# Side-chain replacements in a minibinder against a Capnocytophaga DUF4286 protein

The starting design was an 89-residue helical minibinder lying against a Capnocytophaga DUF4286 domain-containing protein, whose sequence here may represent a single domain.

Target: MKYIYNVTYHVAPQVAAQWQDWIAERLPQWLKQSHFAQVKILKIHLDHPDSEAFSLQYETEDKEIAARFQAEQELIHRQAIYEQFGEKVLSFGTLLEEKETLVSD

Starting binder: SDELRREVFEVLQQQNDGSPEQIERLRSLARRLIESMRRGPRSPERIFLIRPAERRLAQIEERVRRGDPVPQELIFQLKSVFAEAYLAQ

Co-folded model of the target and the binder:
Amino acid sequence: MKYIYNVTYHVAPQVAAQWQDWIAERLPQWLKQSHFAQVKILKIHLDHPDSEAFSLQYETEDKEIAARFQAEQELIHRQAIYEQFGEKVLSFGTLLEEKETLVSD
Amino acid sequence: SDELRREVFEVLQQQNDGSPEQIERLRSLARRLIESMRRGPRSPERIFLIRPAERRLAQIEERVRRGDPVPQELIFQLKSVFAEAYLAQ
Repeated sequence: MKYIYNVTYHVAPQVAAQWQDWIAERLPQWLKQSHFAQVKILKIHLDHPDSEAFSLQYETEDKEIAARFQAEQELIHRQAIYEQFGEKVLSFGTLLEEKETLVSD
Repeated sequence: SDELRREVFEVLQQQNDGSPEQIERLRSLARRLIESMRRGPRSPERIFLIRPAERRLAQIEERVRRGDPVPQELIFQLKSVFAEAYLAQ
């Protein structure tokens, strides 16, 4: 059974390039420290122009890895981002459980 | 306002538990945010946010009316609207 801890980032356009570079530099260490098997970086396309939103989806088959991340790591990551970008980057996390995958054709 | 800003930060930090208390807090904040966007200066970003905010609020209120749980996805989508509205000011 797969668990996905999703962290959605909303990034002010004026810092979006800087945030992307910043996160790419740190993400390997964050993944290693969290014990997730992998992380995906997704661009979220919103309706209004100039929006910059991203999803970081950490995947694991171990619910306890996701629970520890939620309890211990997410706050640390949010604090590090706040120190660098202030209120120009907002985030929130959501624990997801994969229930079913359907494949067509 | 500083009050709405603080409430957005607090709501975004709250874990999604779907409790009646959380859902009422989300509904209250959504109504106040929609009203603020309708009464304030119009900008392209705010105009694009009013209808999505109203849609998510209506979906949540329908679930509450029926006694159904509010899916995590709706809470997630409403939080995204809150974050974008905050950044658009």

Binder helix 4 lay across the target's strands, meeting target His10, Leu90 and Phe92. Helix 1 also reached target Leu90 and Phe92, along with Arg78 and Glu87, while helix 3 approached the target loop bearing His48 and Asp50.

All structures, and every gain, loss or lack of change described, are computational estimates rather than measurements. Each variant was built on the running best and compared with it. Residues belong to the binder unless labelled as the target's.

## Phe9→Arg and Lys79→Ile

Predicted affinity decreased sharply, and the binder could no longer be placed reliably. Phe9 had rested against target Glu87 and Leu90, and Lys79 against target Phe92. Putting a charge beside that leucine may have been costly, though neither replacement was isolated.

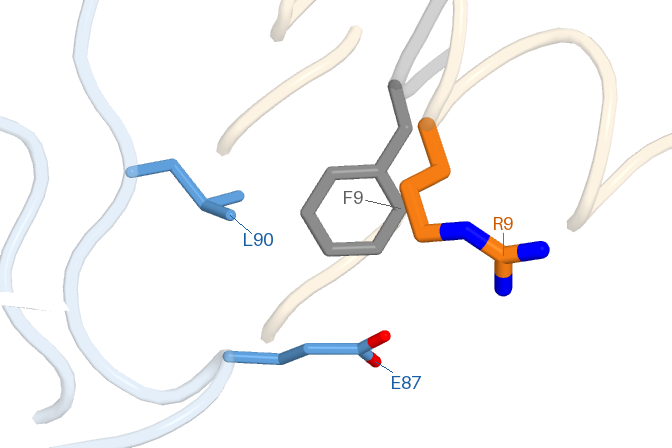
Phe9→Arg near target Glu87 and Leu90, with the old side chain gray, the new one orange and target residues blue. These views use one predicted model apiece and draw its polar contacts as dashes; the text counts only contacts that most of the models share.

## Leu12→Pro and Glu84→Leu

The modelled interaction got much weaker, with no dependable pose. Leu12 had covered target Leu90 and Phe92, and Glu84 had hydrogen-bonded to target His10 and His48. Proline could have disrupted helix 1, and leucine cannot make those side-chain bonds.

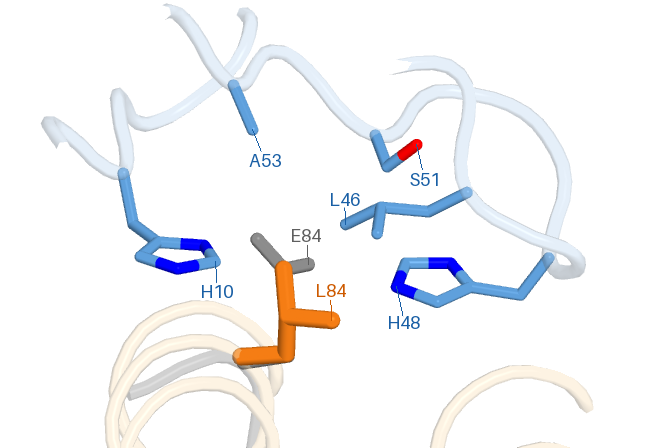
Glu84→Leu near target His10, Leu46 and His48, with the variant overlaid on the earlier design's pose.

## Gln15→Pro and Glu84→Ala

This pair was expected to reduce affinity greatly, and the pose became uncertain. Gln15, in a loop, had hydrogen-bonded to target Gln70. Both replacements removed polar groups, and proline may also have constrained the loop.

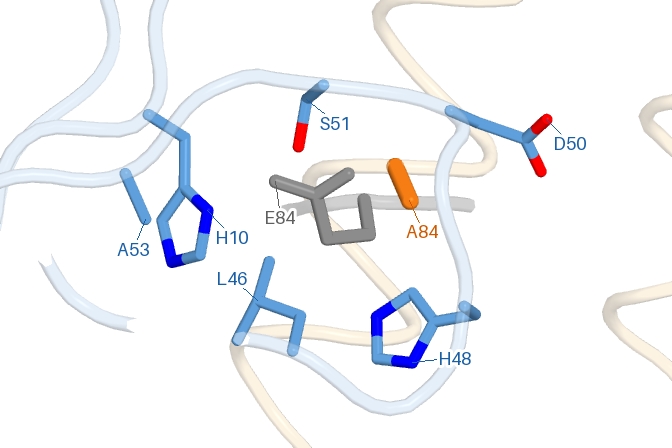
Glu84→Ala near target His10, Leu46 and His48.

## Gln13→Arg, Phe76→Tyr, Ser80→Glu and Ala83→Ile

Predicted affinity fell steeply, leaving no reliable complex. Gln13 had hydrogen-bonded to target Arg78, which arginine might repel. Phe76 had lain against target Thr8 and Phe92, while Ser80 and Ala83 met target His10. Any of the four replacements could have contributed.

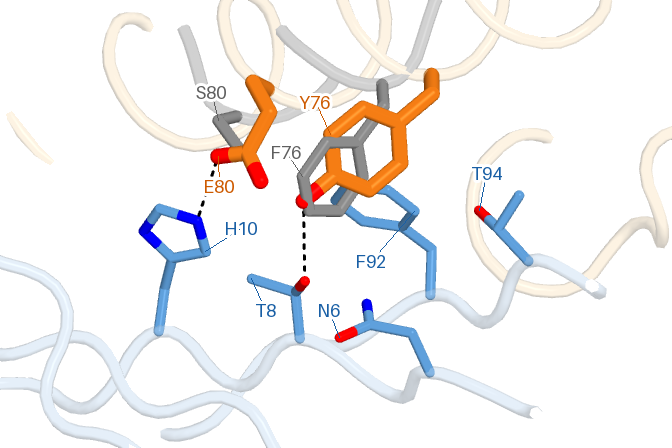
Phe76→Tyr and Ser80→Glu near target Thr8, His10 and Phe92.

## Arg5→Lys, Phe48→Leu, Ser80→Val and Leu87→Tyr

The modelled interaction became far weaker and its geometry unclear. Arg5 had formed a salt bridge with target Glu87, Phe48 had touched target His48 and Pro49, and Leu87 had nestled among target His10, Val11, Ala12, Lys88 and Leu90. With Ser80 also changed, no single cause emerged.

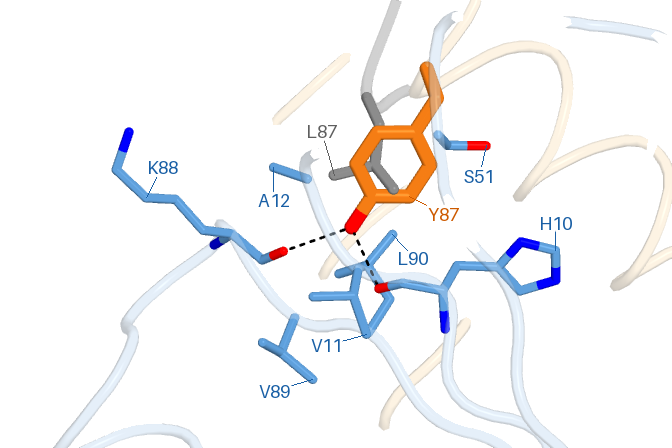
Leu87→Tyr near target His10, Val11, Ala12 and Lys88.

## Gln13→Met and Lys79→Arg

Predicted affinity decreased. Met13 still lay against target Arg78, but a backbone hydrogen bond replaced the glutamine's bond. Arg79 kept the contact with target Phe92, while Leu12 lost touch with target Leu90. The exchange suggests a slightly poorer seating of helix 1.

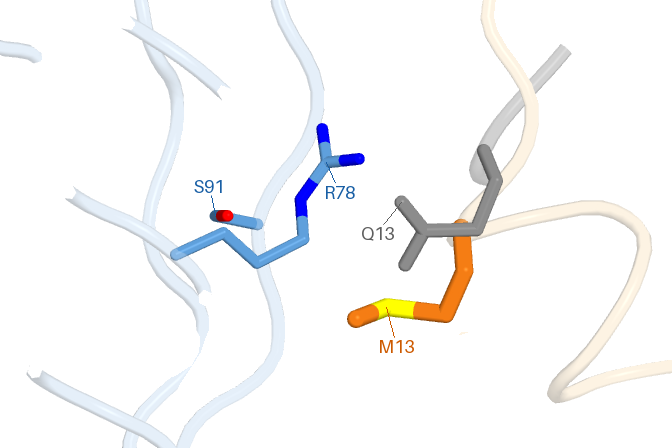
Gln13→Met near target Arg78 and Ser91.

## Leu49→Met and Leu87→Ile

A large reduction in affinity was predicted, and the binder's position was unresolved. Leu49, in helix 3, had made no steady target contact. Isoleucine branches closer to the backbone than leucine and may have fitted poorly beside target His10, although an indirect effect of Met49 remained possible.

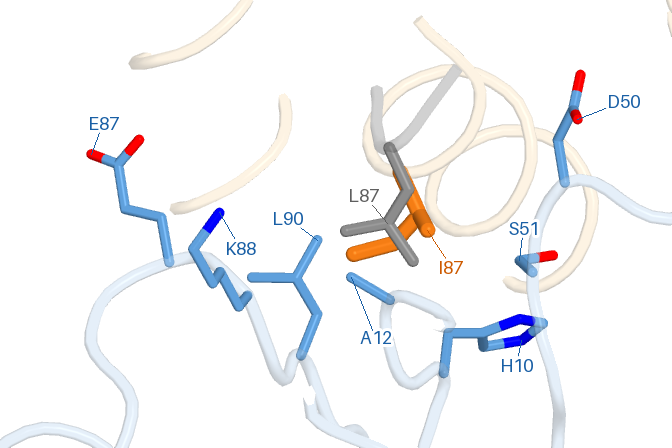
Leu87→Ile near target His10, Ala12, Lys88 and Leu90.

## Gln15→Ser, Leu49→Gln, Phe76→His and Ala83→Val

The modelled interaction weakened greatly, and no trustworthy pose remained. Serine may have been too short to reach target Gln70, histidine brought polarity toward target Phe92, and valine added bulk beside target His10. Their effects could not be separated from that of Gln49.

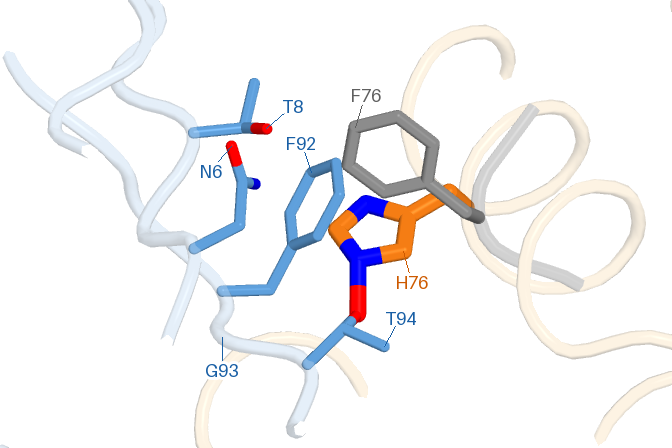
Phe76→His near target Thr8, Phe92 and Thr94.

## Ser80→Glu and Ala83→Glu

These replacements were expected to reduce affinity severely, and the pose was unreliable. Both original residues had faced target His10. Burying two carboxylates against the strands would probably cost more in lost hydration than it returned.

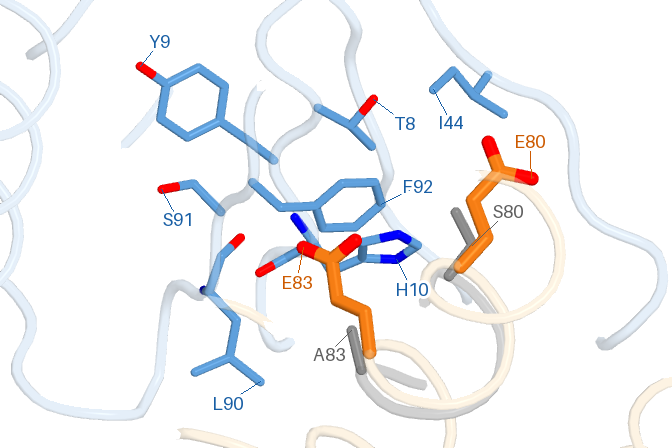
Ser80→Glu and Ala83→Glu near target His10, Leu90 and Phe92, with the variant overlaid on the earlier design's pose.

## Arg5→His, Phe48→Ser, Ser80→Leu and Leu87→Phe

Predicted affinity dropped a long way, without a credible pose. Histidine was unlikely to preserve the salt bridge to target Glu87, serine offered target His48 little surface, and both helix 4 residues grew beside target His10. The result judged only the combination.

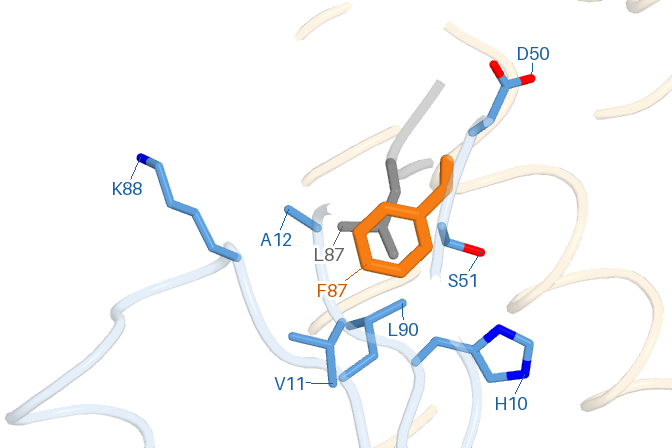
Leu87→Phe near target His10, Val11, Ala12 and Lys88.

## Leu12→Val and Leu87→Phe

The modelled interaction got much stronger, and this variant became the running best. Val12 retained the contacts with target Leu90 and Phe92. Phe87 kept target His10, Val11, Ala12 and Lys88 and extended to target Asp50 and Ser51, suggesting that the ring filled more of this site.

Gln13 traded its earlier bond to target Arg78 for a backbone one, touched target Leu90 and bonded to the backbone of target Ser91. Ser80 and Glu84 lost their hydrogen bonds to target His10, so these were evidently dispensable here. Leu87→Phe had also appeared in the preceding variant, showing how much companion replacements matter.

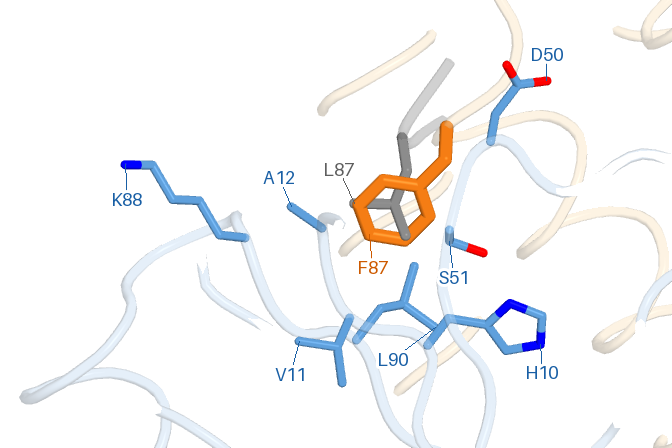
Leu87→Phe near target His10, Ala12, Asp50 and Ser51.

## Glu45→Leu and Phe87→Asn

Predicted affinity decreased markedly. Leu45 touched target His48 and removed a negative charge from beside target Asp50. Asn87, however, only grazed target His10, Val11, Ala12 and Lys88. Losing the ring's broad contact probably outweighed any relief of repulsion.

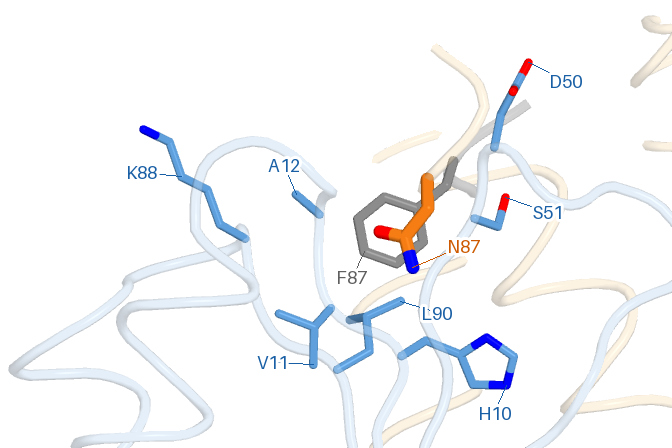
Phe87→Asn near target His10, Val11, Ala12 and Lys88.

## Arg42→Ser, Lys79→Ala, Ser80→Gln and Phe87→Arg

The modelled interaction was far weaker, and the binder had no well-defined placement. Arg42, in a loop, had lacked steady target contact, and Ser80 had only brushed target Phe92. Shortening Lys79, which lay on that ring, and putting a charge in place of Phe87 were likelier causes.

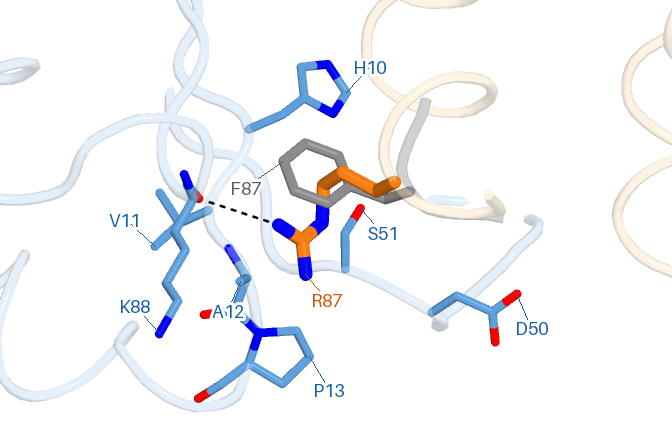
Phe87→Arg near target His10, Ala12, Asp50 and Lys88.

## Val12→Ala and Gln72→Ala

Predicted affinity increased, and both replacements were carried forward. Ala12 kept target Leu90 but lost target Phe92. Ala72, in helix 4, gave up faint contacts with target Thr94 and Leu95, while Ala83 gained target Leu90. Closer seating or alanine's preference for helices may have helped, but the contacts alone did not explain the gain.

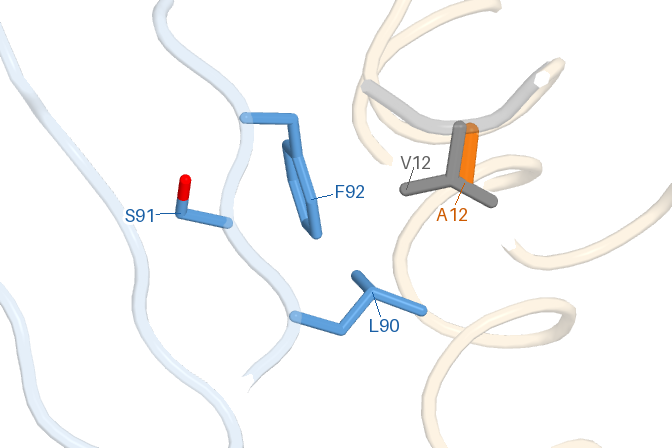
Val12→Ala near target Leu90, Ser91 and Phe92.

## Lys79→Phe and Glu84→Trp

This pair was expected to reduce affinity substantially. Phe79 still met target Phe92. Glu84 had by now only skimmed the target, whereas Trp84 lay against target His48 and Asp50 and hydrogen-bonded to the latter. Arg5 also regained its salt bridge to target Glu87, and Glu45 no longer had its charge close to target Asp50.

Gln13, though, lost its contact with target Leu90 and its bond to target Ser91. The larger rings may have shifted the binder at the expense of helix 1.

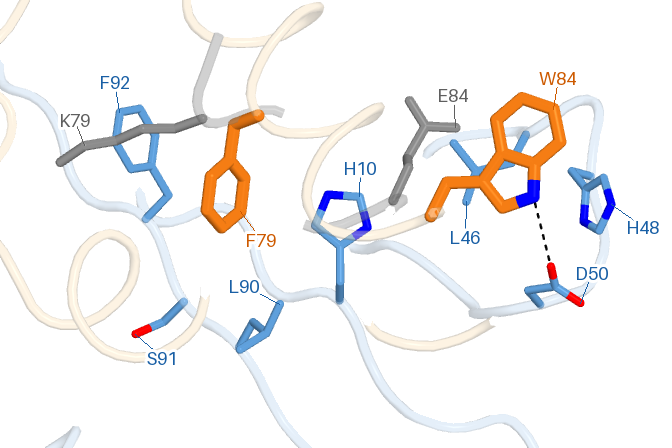
Glu84→Trp and Lys79→Phe near target His48, Asp50 and Phe92.

## Phe9→Tyr, Gln13→Asp, Asn16→Glu and Ala83→Val

The modelled interaction got much weaker, and the pose was left in doubt. Phe9 had lain against target Tyr82, Glu87 and Leu90, while Asn16, in a loop, had scarcely reached the target. Aspartate may have been too short to bond to target Ser91, and valine may have crowded target His10 and Leu90.

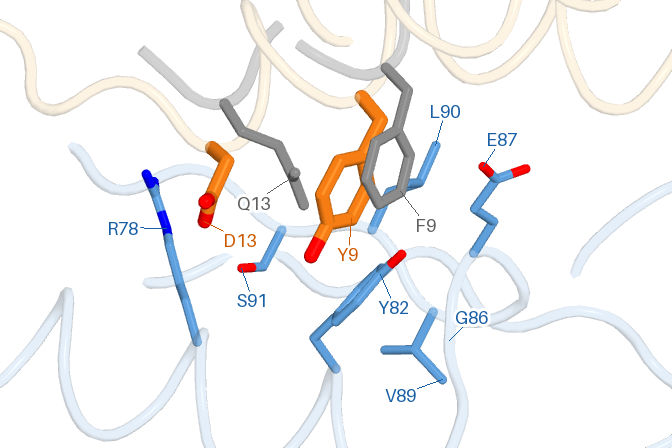
Phe9→Tyr and Gln13→Asp near target Arg78, Tyr82, Leu90 and Ser91.

## Glu45→Arg, Phe48→Glu, Phe76→Ala and Ser80→Phe

Predicted affinity increased, making this the running best. Arg45 turned a like-charge pairing with target Asp50 into a salt bridge and touched target His48, which Glu48 now only brushed. Ala76 met target Thr94 instead of Phe92. Where serine had made little contact, Phe80 spread across target Thr8, His10, Ile44, Leu46 and Phe92.

In effect, an aromatic ring moved one turn along helix 4 and covered more of the strands. Shrinking residue 76 may have made room for it, though none of the four was tested alone.

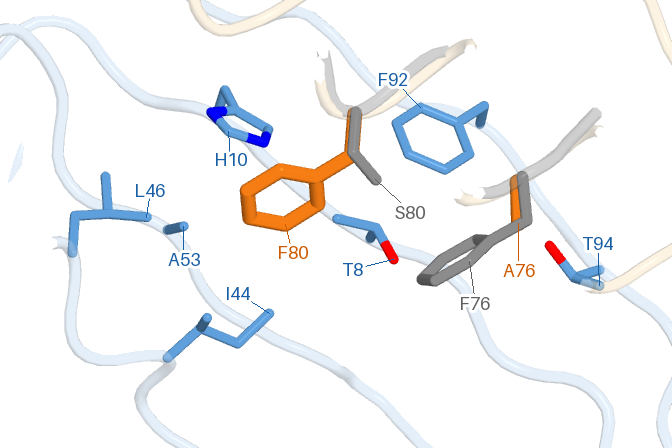
Ser80→Phe and Phe76→Ala near target Thr8, His10, Ile44, Leu46, Phe92 and Thr94.

## Arg45→Ser and Phe87→Arg

Predicted affinity fell sharply, and no dependable pose survived. Serine could not form the salt bridge to target Asp50, and arginine again displaced the ring beside target His10, Val11 and Ala12. Both losses plausibly contributed.

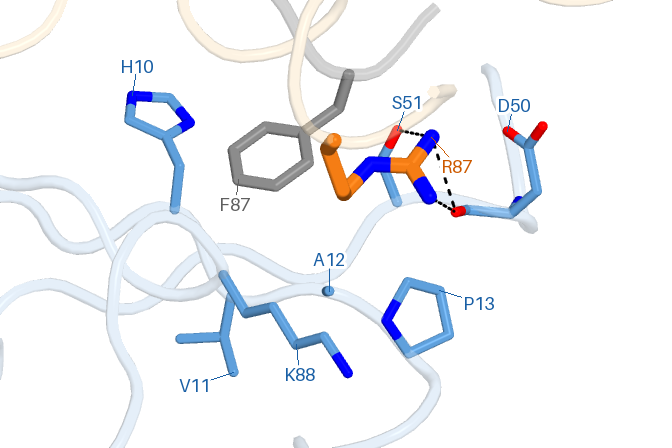
Phe87→Arg near target His10, Val11, Ala12 and Asp50.

## The final design

The overall best was the variant that introduced Arg45, Glu48, Ala76 and Phe80, having inherited Ala12, Ala72 and Phe87. Its predicted affinity was far higher than the starting design's, and its interface was modelled with confidence.

Final binder: SDELRREVFEVAQQQNDGSPEQIERLRSLARRLIESMRRGPRSPRRIELIRPAERRLAQIEERVRRGDPVPAELIAQLKFVFAEAYFAQ

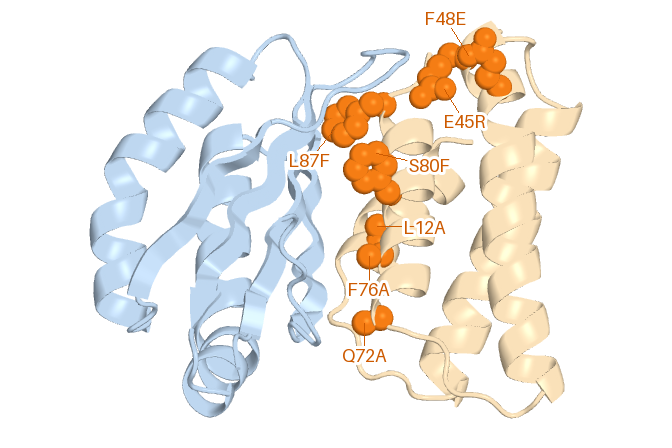
The final complex, with the target pale blue, the binder pale orange and side chains that differ from the start as orange spheres.

## What this target wants from a binder

The predictions favored phenylalanines at binder positions 80 and 87, covering the strands and neighbouring loops around target His10. They favored alanine between them at 83, and at 12 and 76. Phe9 and Tyr86 helped enclose target Leu90, and Lys79 lay along target Phe92.

Around this core, the favored design had a positive charge at 45 facing target Asp50, Gln13 bonding to target Arg78 and Ser91, and Gln15 bonding to target Gln70 and Glu74.

The predictions disfavored variants with polar or charged residues at 87, glutamate at 80, larger residues at 83, proline at 12 or 15, or paired rings at 79 and 84. Since every variant combined replacements, these preferences apply most securely in the combinations modelled.